# Reading a nanobody interface through its side chains

The target is an antitoxin Xre/MbcA/ParS-like toxin-binding domain-containing protein from Pollutimonas, or possibly one domain of it.

Target sequence: MDPIERILVVQHGIEAENFTNVAQSMRLSKERVAAILGMGASTLDRKIQTKKLLTTDQSERLVATAKLIGQVQTMVEESGDPKGFDAAQWFATWLDKPLSALGGHKPAEIMNTAEGRELVSKLLSTAQSGAYV

Starting binder, a 123-residue nanobody: QVQLQESGGGLVQPGGSLRLSCAASGDISKFNLMGWYRQAPGHQRELVAVKNRRGNAVYTESVKGRFTISRDNARKMVYLQMNSLKPEDTAVYYCNALYVGIKNGLLVATHYWGQGTQVTVSS

In silico complex, binder last:
């Protein structure tokens, strides 16, 4: 997808049901994913029930999360061992692991800002070069 | 399921104008981005103009100020007004609808294409 197209899609908003799909794929509660991303759980529930679009801000957070999961998927495909690998579930588990690079804090704690998500992307790249733990 | 049908292509002299039309059938309510792409022989298909339902639009640089995309959501129509046409605008023009969703935590983009309409700009 062209980056300019992605910008227009985020500006318009994606369907709120996509939030449910992400939470299900990560095997986390909607409340937990909302907390990680800094989004209001009750607002999301209403938009899902009424089949509305997410706001620009909500869409950006969710699309950025999908891109990070996509980064994990690509890293495994490039290593040549993708059989049975679940990128969304792996990412969810990894988000909860304390990292020395974060002073013992968890990646989940910095997912609520765009700058934090950029740092998470860099940490994932470091994990590939050192090991998948 | 969405089907797209273009019309309005043809032969025009440099500096002339054309208006392309795209009729959509099926449920387009979920498609928030529609627009036009073009492909000249020996070239890759390129974005010309796209517009979301909120009115935000983007144009490729070579057509800015000359082309205008519009949507009539009630009639399920998308238009491309092409003014000040140049020989380099010669291409097959495709109507496109884009759906973006998330499956298995991964971003999925699905393009729906029309059959294309030829635009030829030559003296």
């Amino acid at each position: 997808m062209d980056p300019i197209e992605r910008i227009l899609v985020v500006q318009h908003g994606i369907e709120a049901e996509n939030f449910t799909n992400v939470a299900q794929s990560m095997r986390l509660s909607k409340e937990r994913v909302a907390a990680i991303l800094g989004m209001g759980a009750s607002t999301l529930d209403r938009k899902i029930q009424t089949k509305k679009l997410l706001t620009t801000d909500q869409s950006e957070r969710l699309v950025a999360t999908a891109k990070l999961i996509g980064q994990v998927q690509t890293m495994v495909e490039e290593s040549g061992d993708p059989k049975g690998f679940d990128a969304a579930q792996w990412f969810a588990t990894w988000l909860d692991k304390p990292l020395s690079a974060l002073g013992g804090h968890k990646p989940a704690e910095i997912m609520n800002t765009a700058e934090g998500r950029e740092l998470v992307s860099k940490l994932l790249s470091t994990a590939q070069s050192g090991a998948y733990v | 399921q969405v089907q797209l049908q273009e019309s309005g292509g043809g032969l025009v002299q440099p500096g002339g104008s054309l208006r392309l039309s795209c009729a959509a059938s099926g449920d387009i309510s979920k498609f928030n981005l529609m627009g036009w792409y073009r492909q000249a022989p020996g070239h890759q298909r390129e974005l010309v103009a796209v517009k979301n339902r909120r009115g935000n639009a983007v144009y490729t640089e070579s057509v800015k100020g000359r082309f205008t995309i519009s949507r009539d959501n009630a009639r399920k129509m998308v238009y491309l007004q092409m003014n000040s046409l140049k020989p380099e605008d010669t291409a097959v023009y495709y109507c496109n609808a884009l759906y973006v969703g998330i499956k298995n935590g991964l971003l999925v983009a699905t393009h729906y294409w029309g059959q294309g309409t030829q635009v030829t700009v030559s003296s």

The site is mostly helical. It takes in the target's N-terminal stretch from M1 to E15, the following helix bearing N18, N21, V22 and S25, and a helical face from L62 to Q73. Numbering runs sequentially along each chain and follows no antibody scheme.

Every structure and every change in binding here is computed, with nothing measured. Each mutant is made from the baseline, the best design so far, and compared with it.

## 1. L106→N

The binder's L106, in CDR3, rests against the target's I69 and Q73. What does L106→N do to binding?

Result: It is predicted to impair binding. Asparagine only grazes the target's A66, I69 and G70, probably because a polar amide covers this greasy patch poorly. Leucine stays.

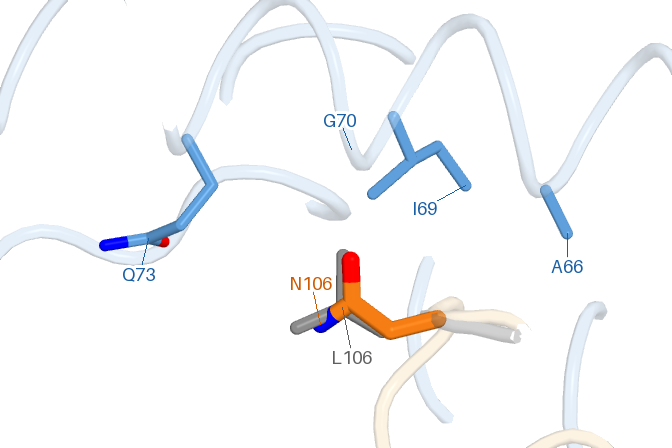
L106→N near the target's A66, I69, G70 and Q73, with the old side chain gray, the new one orange and the target blue. The close-ups each come from a single predicted structure, whose polar contacts are dashed; the discussion ignores those that don't recur across predictions.

## 2. I102→D

In CDR3, I102 touches the target's N18, V22, L62 and A66, while its backbone hydrogen-bonds to N18 and N21. How does I102→D stack up against the baseline?

Result: Behind it, in the prediction. Aspartate finds a hydrogen bond to the target's S25 but gives up L62, A66 and the backbone bond to N21. Placing a charge among nonpolar residues likely costs more than the new bond repays.

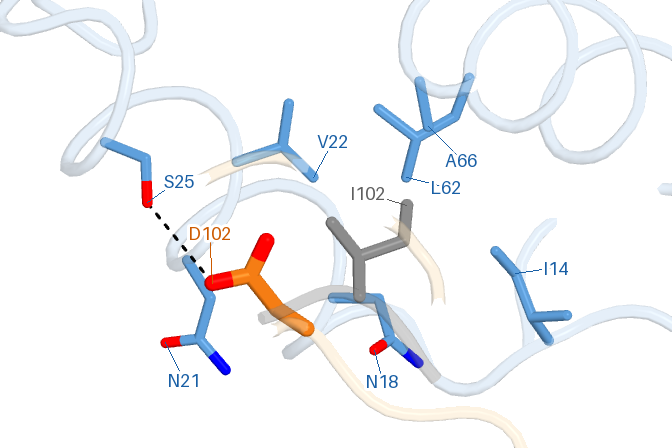
I102→D among the target's N18, N21, V22, S25, L62 and A66.

## 3. N32→H

N32, in CDR1, lies against the target's H12 and hydrogen-bonds to it and to the G13 backbone. What does N32→H do to the interaction?

Result: It is predicted to tighten the interaction, and this mutant becomes the baseline. Histidine contacts the target's V9 and H12 and hydrogen-bonds to E15, plausibly helped by having both a flat face and a polar edge. In CDR3, the backbones of N104 and G105 also gain bonds to the target's N21.

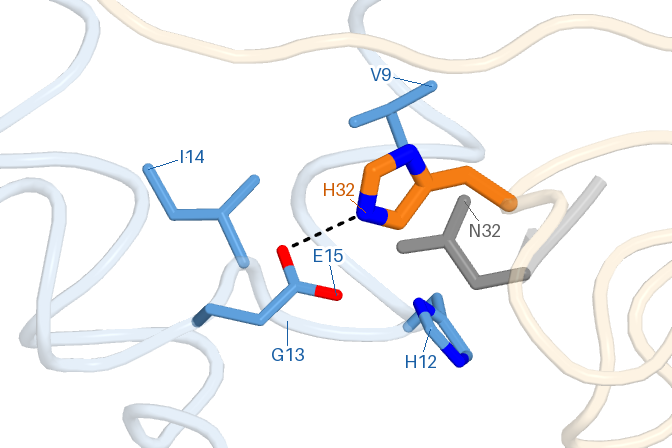
N32→H beside the target's V9, H12, G13 and E15.

## 4. H32→N/L106→P

The binder's H32 now reaches the target's V9, H12 and E15, and L106 leans on I69. Does H32→N/L106→P make the binder stickier?

Result: No, it is predicted to be far less sticky. Asparagine trades E15 for the G13 backbone, proline touches I69 and G70, and the bonds from N104 and G105 to the target's N21 vanish. Undoing the earlier gain presumably hurts, and proline may strain CDR3, but their shares are unclear.

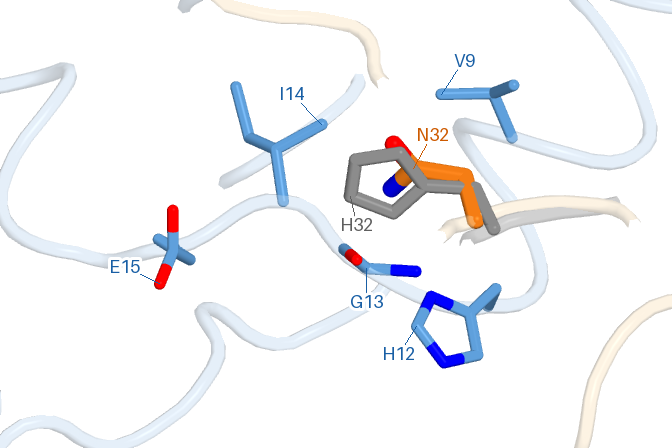
The H32→N mutation near the target's V9, H12, G13 and E15.

## 5. G105→S

G105, in CDR3, hydrogen-bonds through its backbone to the target's N21 and S25. With G105→S, is binding tightened or loosened?

Result: Greatly loosened, by the look of the model. Serine bonds to the target's V22 backbone and touches I69, but the original bonds go, as does the one from neighboring N104 to N21. The loop may need glycine's small size or backbone freedom here.

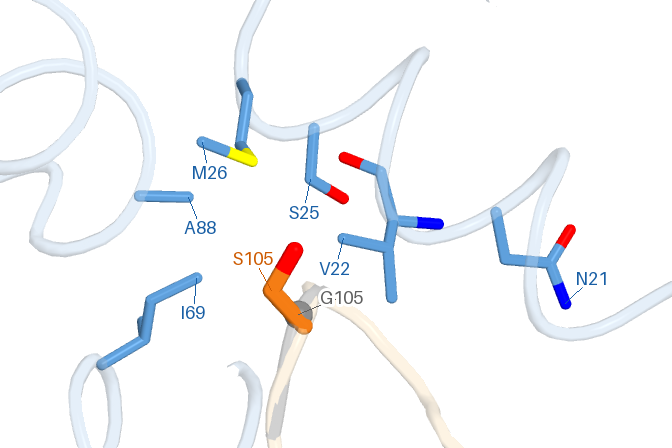
G105→S near the target's N21, V22, S25 and I69.

## 6. I102→V

The binder's I102 still spans the target's N18, N21, V22, L62 and A66. What does I102→V do to binding?

Result: Predicted binding is essentially unchanged, and isoleucine stays. Valine keeps only N18 and V22, so the other contacts seem dispensable. Set beside aspartate, this suggests that nonpolar character matters more than reach.

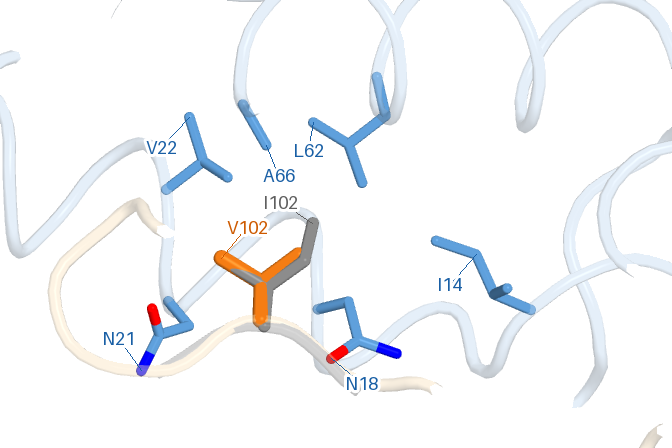
I102→V among the target's N18, N21, V22, L62 and A66.

## 7. L107→W

L107, in CDR3, nestles against the target's V63 and A66. How does L107→W compare with the baseline?

Result: It is predicted to fall far behind. Tryptophan keeps V63 and reaches M1, V9 and I14, but leaves A66, while the binder's N104 and G105 lose their bonds to N21. Its bulk probably displaces the loop.

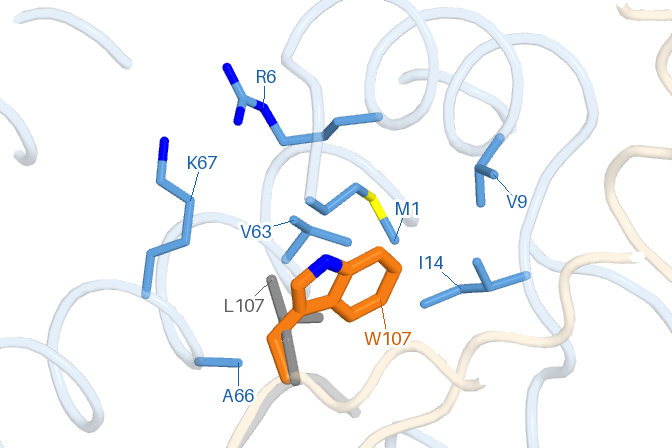
L107→W with the target's M1, V9, I14, V63 and A66.

## 8. H32→W

The binder's H32 combines contact with the target's V9 and H12 with a hydrogen bond to E15. What does H32→W do to the interaction?

Result: It loosens the modelled interaction sharply. Tryptophan covers V9, H12 and G13 but makes no bond to E15. The binder's R54 loses its bond to the H12 backbone, and N104 and G105 lose theirs to N21. A ring alone seems insufficient without histidine's compactness and polar edge.

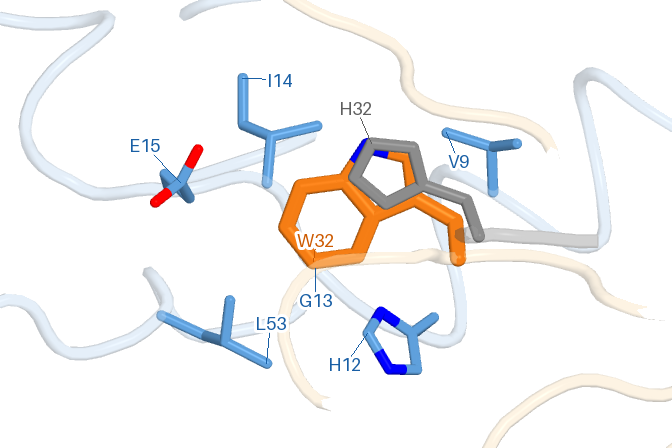
H32→W beside the target's V9, H12, G13 and E15.

## 9. G105→K

With no side chain, the binder's G105 offers its backbone to the target's N21 and S25. Does G105→K make the binder stickier?

Result: No, far less sticky, the model says. Lysine loses those bonds and brings a positive charge near the target's R27, while the binder's I102 slips off L62 and A66. Repulsion may contribute, but neutral serine also fares badly, pointing to a need for glycine itself.

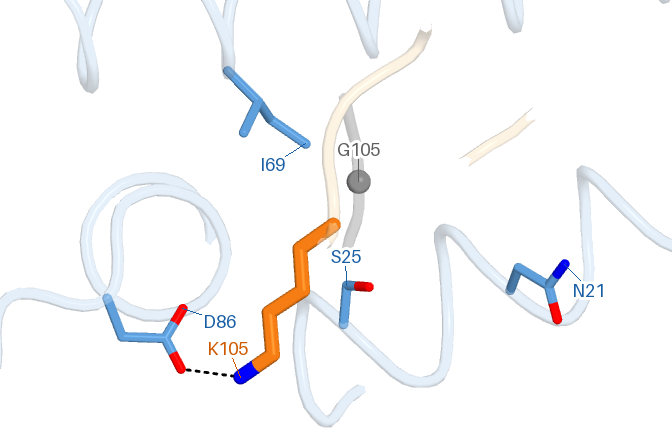
G105→K near the target's N21, S25 and I69.

## 10. L107→F

The binder's L107 sits on the small nonpolar patch formed by the target's V63 and A66. Does L107→F tighten or loosen binding?

Result: It is predicted to loosen binding greatly. Phenylalanine touches V63 and M1 but, like tryptophan, abandons A66. A new salt bridge from the binder's R53 to the target's E15 does not rescue it. Aromatic rings appear to be the wrong shape here.

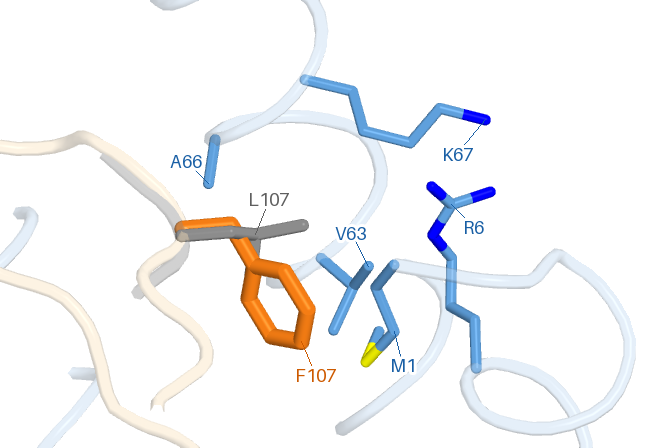
L107→F with the target's M1, V63 and A66.

## 11. L33→Y

L33, in CDR1, presses against E5, L8 and V9 on the target's first helix. What does L33→Y do to binding?

Result: It severely impairs predicted binding. Tyrosine merely brushes L8 and H12, and hydrogen bonds break from the binder's H32 to E15, Y37 to E5, and N52 to the L8 backbone. The larger ring likely pries the helix away from its surrounding partners.

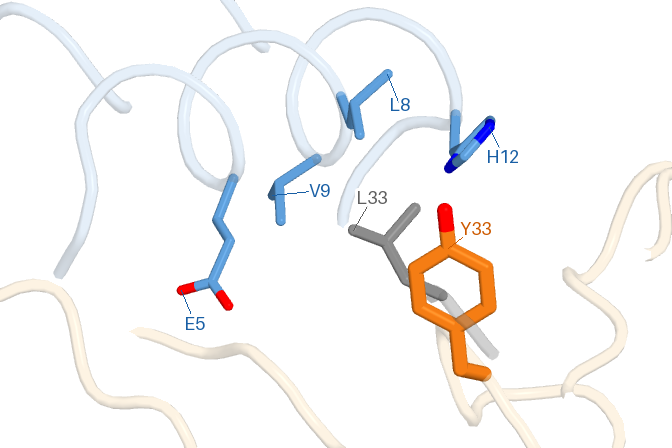
L33→Y against the target's E5, L8, V9 and H12.

## 12. L106→F/L107→A

The binder's L106 covers the target's I69, and L107 covers V63 and A66. Where does L106→F/L107→A stand against the baseline?

Result: Far behind it, as modelled. Phenylalanine spreads over I69, G70 and Q73, alanine scarcely reaches A66, and the bonds from N104 and G105 to the target's N21 disappear. A gap at 107 is a plausible cause, though neither mutation is tried alone.

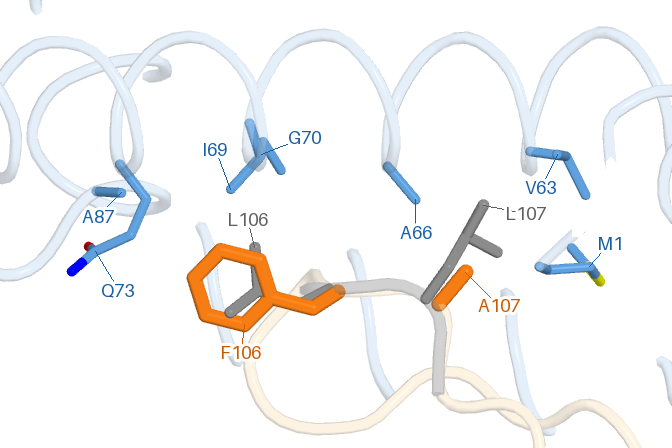
L106→F/L107→A along the target's V63, A66, I69, G70 and Q73.

## 13. N52→M

N52, in CDR2, hydrogen-bonds to the target's L8 backbone and touches H12. What does N52→M do to the interaction?

Result: The computed interaction is much looser. Methionine touches L8 and H12 but cannot replace the hydrogen bond. The binder's R54 lets go of H12, and H32 of E15, suggesting that asparagine helps position a wider polar network.

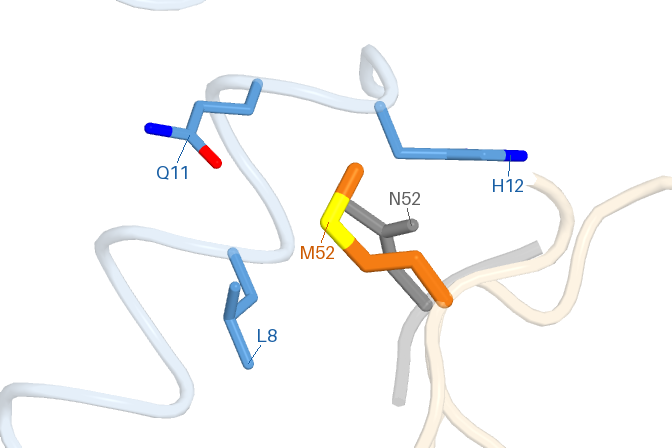
N52→M beside the target's L8, Q11 and H12.

## 14. N52→L

The binder's N52 again starts beside the target's H12, bonded to the L8 backbone. Does N52→L, closer to it in size, make the binder stickier?

Result: No, it is predicted to be less sticky, though the drop is smaller than with methionine. Leucine touches L8 and H12 without the bond, and the binder's R53 and R54 lose H12. Both substitutions suggest that the amide matters.

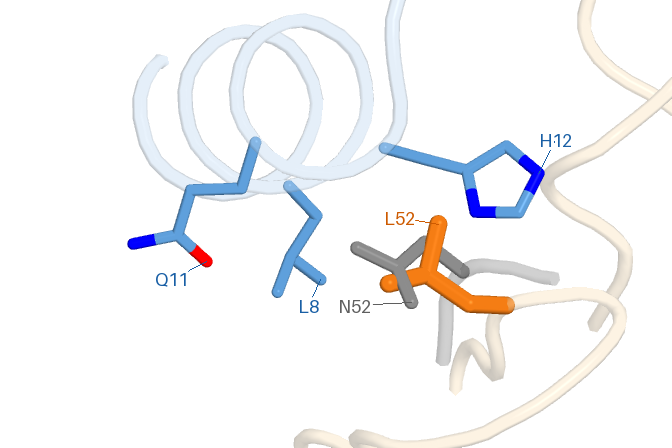
N52→L beside the target's L8, Q11 and H12.

## 15. G101→S/A109→E

In CDR3, G101 grazes the target's N18 and A109 touches M1. With G101→S/A109→E, is binding tightened or loosened?

Result: Tightened, in the prediction, and both mutations enter the baseline. Serine still only skims N18, while glutamate keeps the M1 contact and adds a hydrogen bond to its backbone. An acid could suit this end of the target chain, but the gain belongs to the pair.

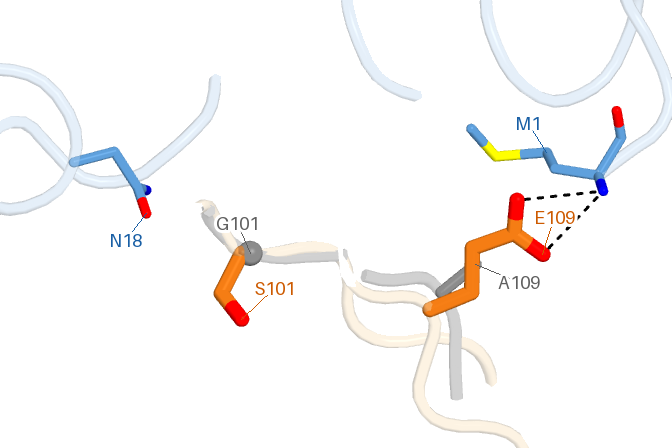
G101→S/A109→E near the target's N18 and M1.

## 16. H111→R

H111, in CDR3, makes only glancing contact with the target's E5. What does H111→R do to binding?

Result: It enhances predicted binding and joins the baseline. Arginine forms a salt bridge with E5, and the binder's L98 regains the contact with E5 that it lost in the previous mutant. A longer, reliably positive side chain likely suits this acid better.

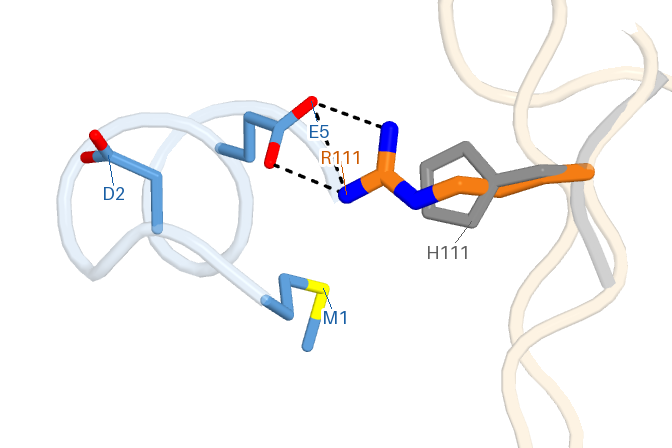
H111→R near the target's M1, D2 and E5.

## 17. N104→Y

N104, in CDR3, now sits at the fringe of the target's S25 and A88. How does N104→Y stack up against the baseline?

Result: Roughly level in predicted binding, so asparagine stays. The new residue hydrogen-bonds to the target's N21 through its backbone, but the ring finds no clear partner, which may explain why so little changes.

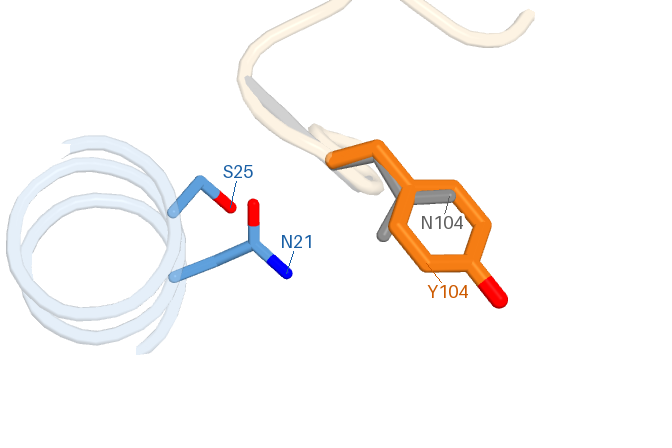
N104→Y near the target's N21 and S25.

## What this target wants

The best design is mutant 16, carrying N32→H/G101→S/A109→E/H111→R. Its interface is modelled with confidence, and it is predicted to bind far better than the starting nanobody.

Final sequence: QVQLQESGGGLVQPGGSLRLSCAASGDISKFHLMGWYRQAPGHQRELVAVKNRRGNAVYTESVKGRFTISRDNARKMVYLQMNSLKPEDTAVYYCNALYVSIKNGLLVETRYWGQGTQVTVSS

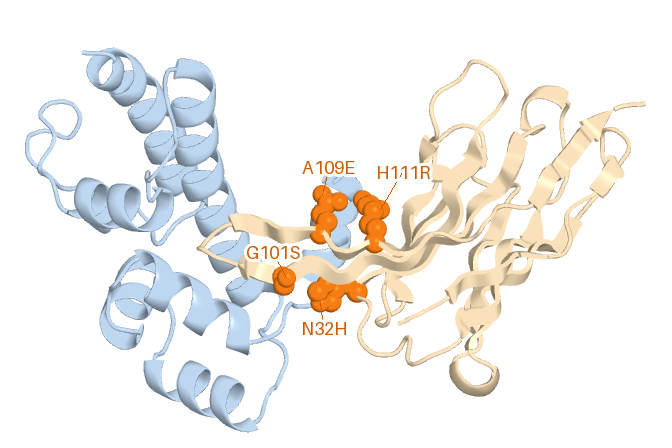
The final complex, with the target pale blue, the binder pale orange and the side chains that differ from the start as orange spheres.

Around the target's first helix, the predictions favor leucine at binder position 33, flanked by well-placed polar groups: H32 reaching the target's E15, N52 bonding to the L8 backbone, and R111 pairing with E5. E109 at the target's M1 is favored together with S101. The binder's Y37, V50, R54, V58, Y99 and V100 also line this region, though they are untested.

Across the target's V22 and L62 to Q73, the predictions favor aliphatic side chains in CDR3: isoleucine or valine at 102, and leucine at 106 and 107. Glycine at 105 keeps the backbone close to the target's S25, while 104 accepts either asparagine or tyrosine.

They argue against bulky aromatics at binder positions 32, 33 and 107, aspartate at 102, asparagine at 106, nonpolar replacements at 52, and added side chains at 105. New contacts seldom appear to pay when they disturb the hydrogen bonds around them.